# Reading the interface of a fasciclin minibinder

The target is fasciclin from Porphyromonas, possibly a single domain of the protein. Its site combines a helical surface with neighboring strands and loops, and the binder is a 77-residue miniprotein with four helices.

Target sequence: MMKHILNFTIAAVVTMFTMASCTKFDIVDTGSSNGDHDMVMWDYFKADPYNWDSIMVMANHAGVKDIFDGTSKYGKDITFFGITNHSIRRYLLTNDLQKVTDIPADECREIILSNLIAGAMLVDDFIEGKPSEDTNELIGTGGKKYTTFSGKTLWIYTIKEPFGGVPQAGAKSIQIVALDTQKRIRVASTDIKTRTGVVQALDYNFTIKDI

Starting binder: MTPEEIVEIFIEYFRDNGGKPTPRMDALFDKAAQDPRIKRQMKAIIAVYDRYDPNELNDEQLEALGEELVEAARREQ

Computed backbone of the complex, before any changes:
């Protein structure tokens, strides 16, 4: 029984990891919807509730919707490191919570402020760098440190991804090192422009409080 | 739903960088909200996955990860 189960599992895992997948087409297939949105950031979230409904619930619960409308003290010149619904659902599951409003309002505010920096930063506005060659060092070379609205420190740099098996031939990606947690975070979808700032949507490895 | 089926759904989800939703992962999250056995298995799978970067693993290491994921889920079923 165990051997047969292990053999099925091994075959399934190897098949899934080693097979070339079909092209996945989701929110990044449209130029206008992917890049430049003629609306405030809150309305961008409303237009894509599949990805952003939970952050809207969190912001309302925290009393900070005005940040995403551009009417807060933080203004319209901001970058939001975007927390998608899947990242929030993962947090709820691992913390035995059933809904976003089960997170205390002050904690929701801290989470949102921890994912915000001043400046509407596109990928090309971040400084190229490279990770430390020493595994005991968090900060490598290049890049720049940023302070979030909650006072967290992020070291942010860009690298050129490989393309067609050629190193550094692809697009730039944004790499984040959260110094307070020692977590490494990637941006999965870059340069979502709105009238009230830029959204840099975070990778699948991100969960709440990794920053 | 078997531990193997849950692991398969997670592998499908993470294969495309995990930031892109899949219908089976959406359904799995919905089921976990109503079924403590599925929730426990998902938590165990996540705890194992968080220790590795599957994109840096070779085929032999991916096989070992798959075995570890299924074992973790089975312990919680």
């Amino acid at each position: 029984m165990m051997k047969h189960i292990l053999n099925f599992t091994i075959a399934a895992v190897v098949t899934m990891f080693t097979m070339a997948s079909c092209t996945k087409f989701d929110i990044v297939d449209t130029g206008s919807s992917n890049g430049d949105h003629d609306m405030v950031m809150w309305d961008y979230f409303k237009a894509d509730p599949y990805n952003w409904d939970s952050i809207m619930v969190m912001a309302n619960h925290a009393g900070v919707k005005d940040i995403f409308d551009g009417t807060s003290k933080y203004g319209k010149d901001i970058t939001f490191f975007g927390i998608t619904n899947h990242s929030i659902r993962r947090y709820l599951l691992t913390n035995d919570l059933q809904k976003v409003t089960d997170i205390p309002a002050d904690e929701c505010r801290e989470i949102i402020l921890s994912n915000l920096i001043a400046g509407a930063m596109l990928v090309d506005d971040f400084i190229e760098g490279k990770p430390s060659e020493d595994t005991n060092e968090l900060i490598g070379t290049g890049g720049k440190k940023y302070t979030t609205f909650s006072g967290k420190t992020l070291w942010i740099y860009t690298i050129k991804e490989p393309f067609g098996g050629v190193p550094q031939a692809g697009a730039k990606s944004i790499q984040i090192v959260a110094l307070d947690t020692q977590k490494r975070i990637r941006v999965a979808s870059t340069d979502i422009k709105t009238r009230t700032g830029v959204v840099q949507a975070l990778d699948y490895n991100f969960t709440i409080k990794d920053i | 739903m078997t531990p193997e089926e849950i692991v398969e759904i997670f592998i499908e989800y993470f294969r495309d960088n995990g930031g892109k939703p899949t219908p089976r992962m959406d359904a799995l999250f919905d089921k976990a909200a109503q079924d403590p056995r599925i929730k426990r298995q998902m938590k165990a799978i996540i705890a194992v996955y968080d220790r590795y970067d599957p994109n840096e693993l070779n085929d032999e290491q991916l096989e070992a990860l798959g075995e570890e994921l299924v074992e973790a889920a089975r312990r919680e079923q």

All structures here, and all verdicts on whether an edit strengthens, weakens or maintains binding, come from computation rather than measurement. Each mutant is compared with the parent sequence, the best design so far, from which it is made. Edited positions always belong to the binder.

## Binder helices and the target's helical surface

Problem: What follows from Q to H at position 34 with V to I at position 70? Neither original residue, on helices 2 and 4 respectively, contacts the target consistently.

Solution: The pair is predicted to be tolerated, and the parent sequence stays. H34 remains unengaged, while I70 meets target I10 and V13, and binder R74 meets target L6. This extra packing brings no evident benefit.

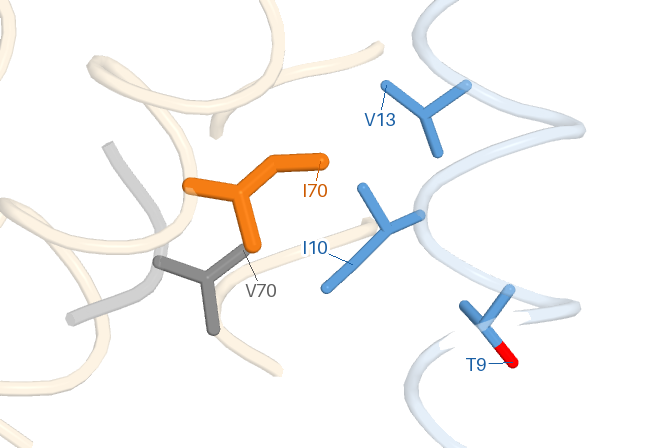
V to I at position 70 near target T9, I10 and V13, with the old side chain gray, the new one orange and target residues blue. Only one of the repeated predictions is pictured each time, with dashes for its possible hydrogen bonds; the description keeps to bonds found in a majority of the models.

Problem: On helix 4, R74 grazes target L6 and T9. Does reversing its charge, R to E at position 74, matter?

Solution: Predicted binding is essentially unchanged, and the edit is not kept. E74 only brushes target L6, probably too peripheral a contact for charge to count.

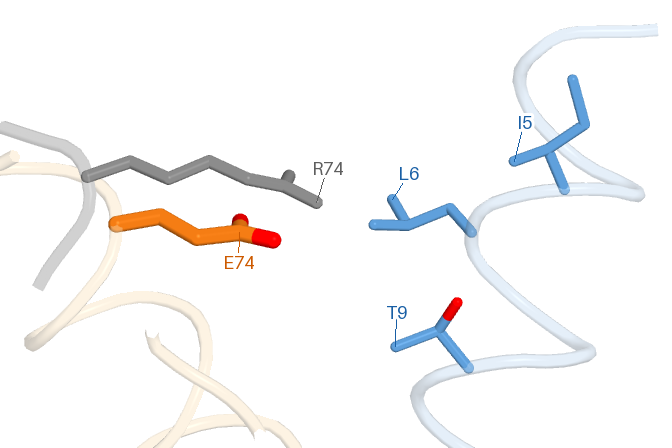
R to E at position 74 beside target I5, L6 and T9.

Problem: On helix 3, K43 lies against target L93 and T94 and forms a salt bridge with D96; binder V70 has no regular partner. What about K to M at position 43 with V to T at position 70?

Solution: This mutant is predicted to diminish binding and is dropped. M43 retains only target L93, and T70 skims target T9. Losing the salt bridge is a plausible cause, though the edits are not separated.

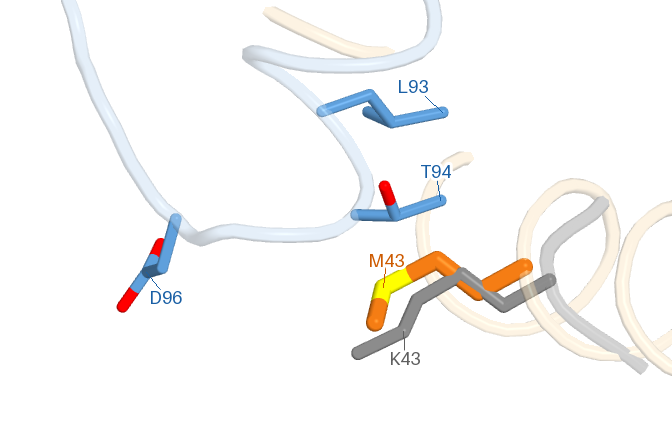
K to M at position 43 with target L93, T94 and D96.

Problem: On helix 1, R15 lightly touches target M16, S21 and K24, while binder K43 pairs with target D96. How does R to Q at position 15 fare with K to F at position 43?

Solution: The combination is predicted to be severely damaging and is discarded. No reliable bound arrangement emerges, so contacts cannot explain the result.

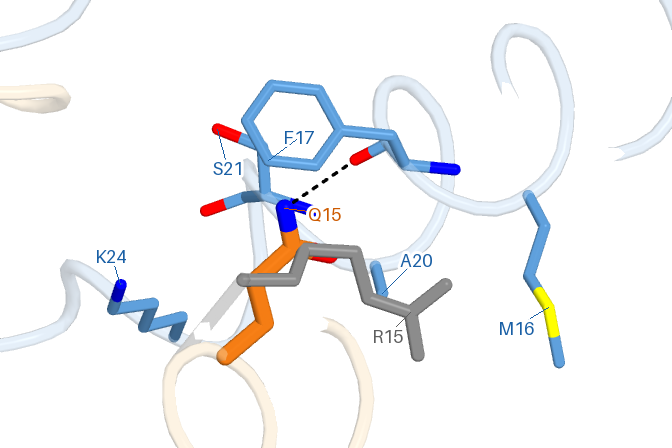
R to Q at position 15 near target M16, S21 and K24.

Problem: On helix 3, I46 rests against target R90 and T94. What does I to Y at position 46 do?

Solution: It is predicted to boost binding, and Y46 enters the parent sequence. The tyrosine lies against target R90, perhaps because an aromatic ring suits arginine's flat, positively charged end.

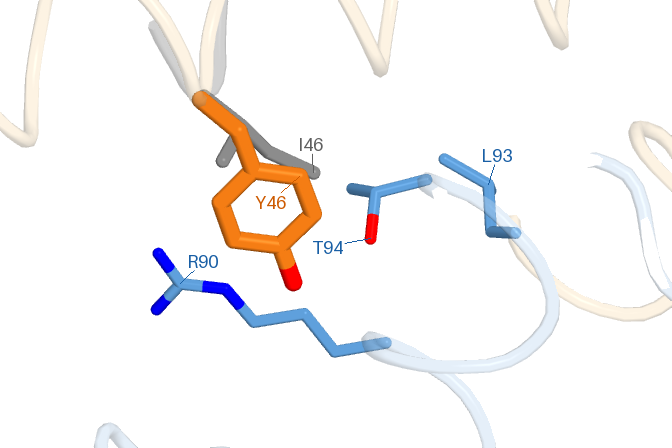
I to Y at position 46 with target R90, L93 and T94.

## Along binder helix 1

Problem: Binder Y13 hydrogen-bonds to target H86 and leans on both H86 and Y204. What happens with Y to Q at position 13?

Solution: The edit is predicted to be advantageous and is carried forward. Q13 keeps the hydrogen bond. Binder D26 trades its bond to target H86 for a salt bridge with R89, binder Y49 bonds to target N205, and binder K39 leaves target L93. The slimmer side chain may let its neighbors settle more favorably.

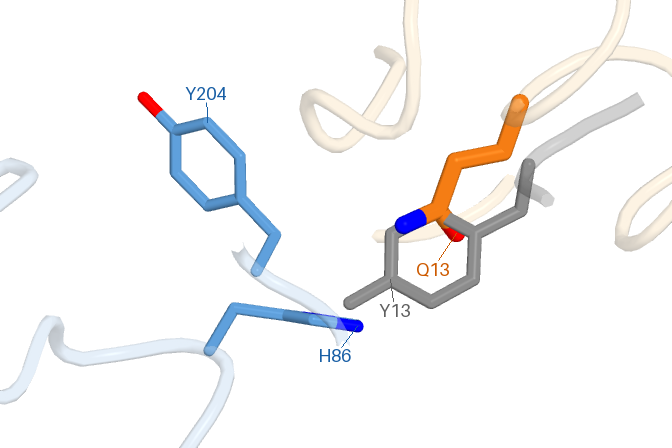
Y to Q at position 13 beside target H86 and Y204.

Problem: Binder I11 nestles against target V13, M16 and F17. How does the bulkier I to W at position 11 compare?

Solution: Tryptophan is predicted to be tolerated but is not adopted. It touches only target F17 as the binder shifts, and binder R15 and L62 lose target M16 and F17, respectively. These contacts may contribute little.

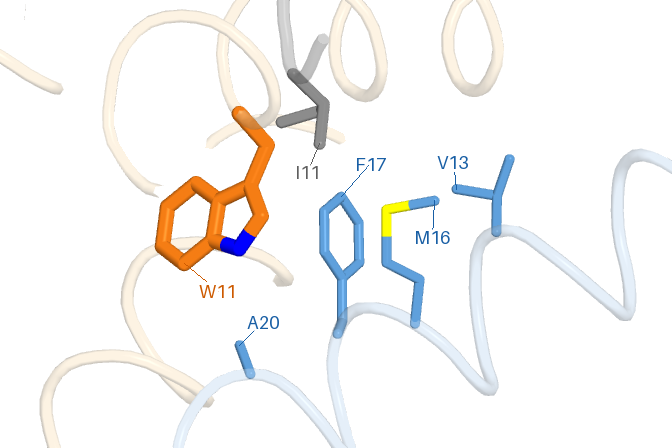
I to W at position 11 among target V13, M16, F17 and A20.

Problem: Binder E8 sits against target M16. What is the effect of E to Q at position 8?

Solution: Computed binding holds level, so the parent sequence stands. Q8 still meets target M16, a contact that presumably needs no charge. Binder R15 and P54 gain target F25, and binder K39 regains target L93, without apparent reward.

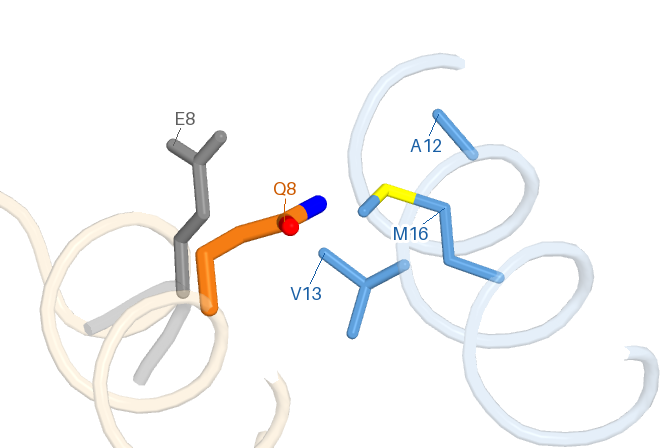
E to Q at position 8 near target A12, V13 and M16.

Problem: Binder F14 now lacks a stable partner, and E63 on helix 4 touches target V14. What comes of F to Q at position 14 with E to D at position 63?

Solution: Together they are predicted to boost binding, and both join the parent sequence. Q14 hydrogen-bonds to target N205, while D63 makes no lasting contact. The binder shifts, its N55 bonding to target D203 as its R15 and L62 release target M16 and F17. The new polar bonds may explain the gain, but neither edit can be credited alone.

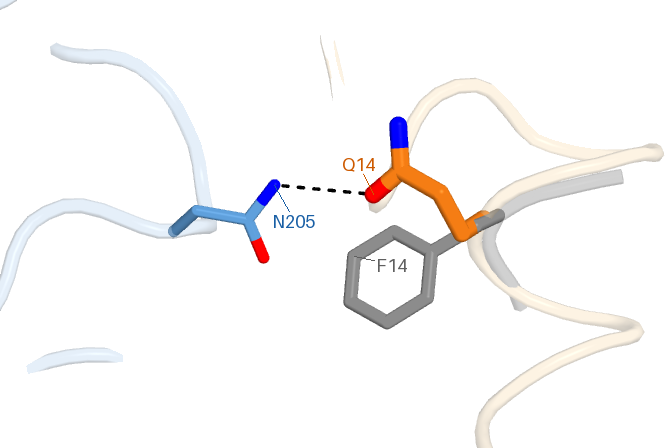
F to Q at position 14 beside target N205.

## Binder helices 2 and 3 and the flanking loops

Problem: On helix 2, F29 contacts target H86, R89, R90 and L93, while binder K43 bridges to target D96. What results from F to L at position 29 with K to M at position 43?

Solution: The mutant is predicted to be damaging and is set aside. L29 reaches only target R89; M43 keeps target L93 and T94 but loses the bridge. In the shifted complex, binder D30 replaces D26 opposite target R89, and binder Y46 meets target L93. Both reduced packing and lost charge could contribute.

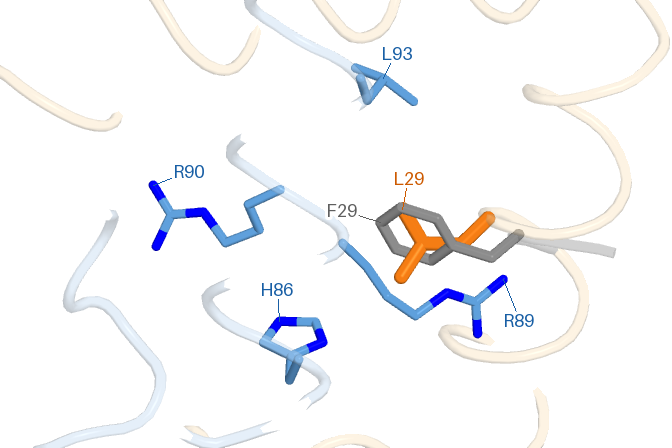
F to L at position 29 with target H86, R89, R90 and L93.

Problem: In the loop before helix 2, P21 sits against target H86 and Y204. What does P to L at position 21 bring?

Solution: It is predicted to diminish binding sharply, so proline stays. L21 touches target Y50 and H86, with a backbone hydrogen bond to Y50. However, the binder moves, and its K20, M25 and D26 lose interactions with target Y204, H86 and Y50, respectively. Proline's rigid ring probably positions these neighbors.

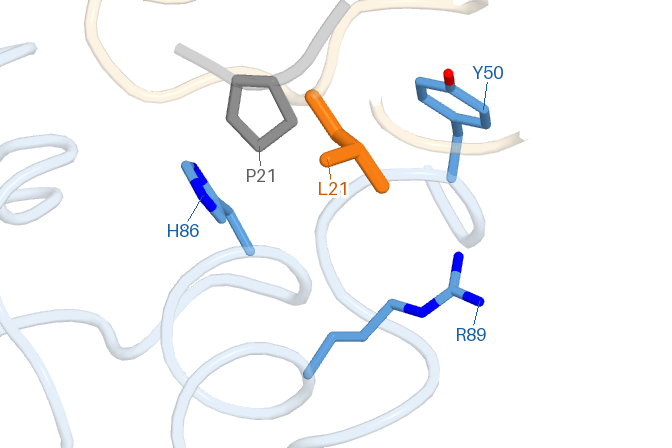
P to L at position 21 near target Y50, H86 and R89, with the old binder overlaid on the new pose.

Problem: On helix 2, D26 hydrogen-bonds to target Y50 and pairs with R89, while binder K43 pairs with target D96. What about D to Q at position 26 with K to H at position 43?

Solution: This pair is predicted to be highly damaging and is not retained. The binder docks differently, although Q26 still bonds to target Y50, and H43 contacts target L93 and bonds to the T94 backbone. Both salt bridges disappear, and hydrogen bonds seem a poor substitute.

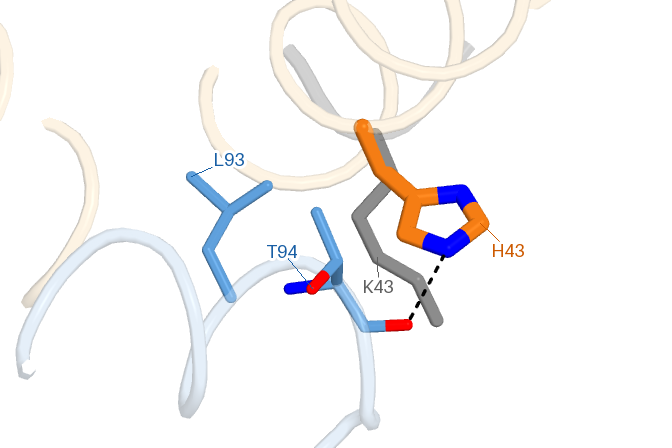
K to H at position 43 beside target L93 and T94, with the old binder overlaid on the new pose.

Problem: In the loop after helix 3, E56 just reaches target R184 and R186. Does E to D at position 56 make a difference?

Solution: The shorter acid is predicted to be tolerated, leaving the parent sequence in place. D56 forms salt bridges with both arginines, so the contacts do not explain the flat result.

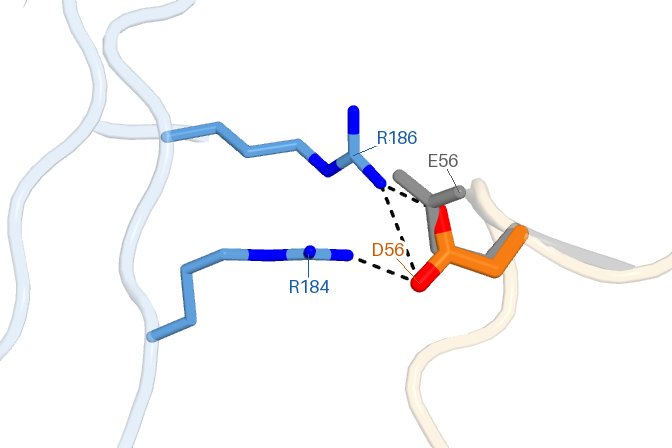
E to D at position 56 near target R184 and R186, with the old binder overlaid on the new pose.

Problem: Binder P21 touches two aromatic target residues, H86 and Y204. How does P to Y at position 21 fare?

Solution: Tyrosine is predicted to diminish binding greatly and is rejected. Y21 keeps only target H86. As the binder shifts, its D30 pairs with target R89, but its M25 loses target H86 and its Y49 loses target N205. As with leucine, altered loop shape is a likely cause.

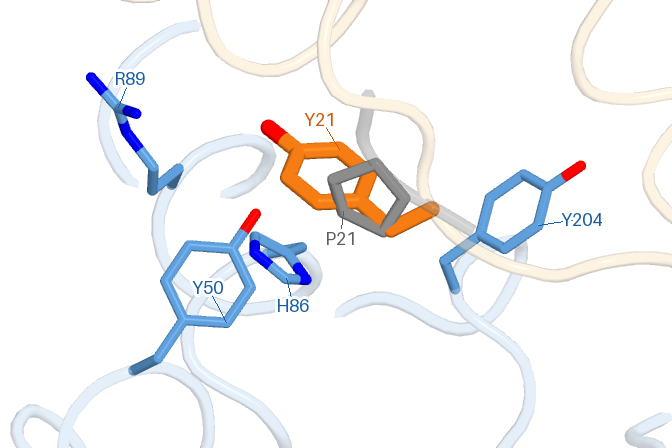
P to Y at position 21 among target Y50, H86, R89 and Y204.

Problem: In the binder's loops, K20 lies along target Y204 and D53 forms a salt bridge with target R184. What follows from K to R at position 20 with D to E at position 53?

Solution: The mutant is predicted to be neutral and is not carried forward. The binder shifts, R20 keeps target Y204, and E53 only grazes target R184, suggesting that this bridge is dispensable.

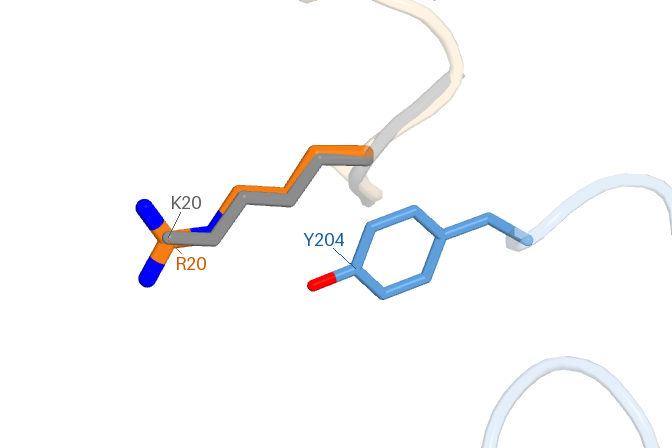
K to R at position 20 beside target Y204.

Problem: Binder E56 has only glancing contact with target R184 and R186. What does E to G at position 56 do?

Solution: Removing the side chain is predicted to be tolerated, and the parent sequence remains. G56 has no persistent partner. Since glutamate, aspartate and glycine perform alike, this position probably adds little.

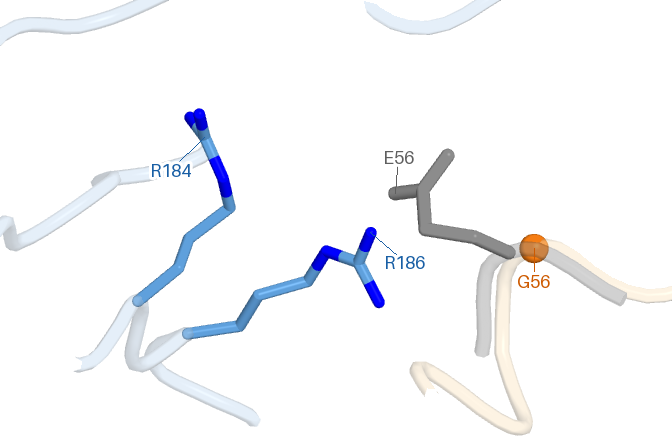
E to G at position 56 near target R184 and R186.

## The whole interface

The best design carries Y to Q at position 13, F to Q at position 14, I to Y at position 46 and E to D at position 63. It is predicted to bind far better than the start, with a confidently modelled interface.

Best binder: MTPEEIVEIFIEQQRDNGGKPTPRMDALFDKAAQDPRIKRQMKAIYAVYDRYDPNELNDEQLDALGEELVEAARREQ

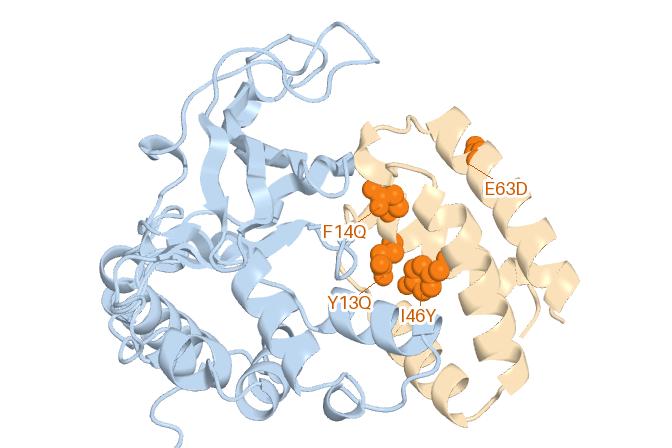
The final complex, with the target pale blue, the binder pale orange and side chains that differ from the start as orange spheres.

The predictions favor a binder that covers the target helix from H86 to T94, using aromatic F29 and Y46 supported by nonpolar M25 and M42. Around this patch they favor polar partners: binder Q13 for target H86 and, in a gain shared with D63, binder Q14 for target N205. Complementary charges complete the site, with binder D26, K43 and D50 facing target R89, D96 and R90, though D50 is never varied.

They disfavor replacing binder P21 with leucine or tyrosine. Mutants that remove the charge of K43 or D26, or shrink F29, also lose predicted binding, although each carries a second edit. Extra contacts with the target's N-terminal segment, or with its R184 and R186, appear to offer little.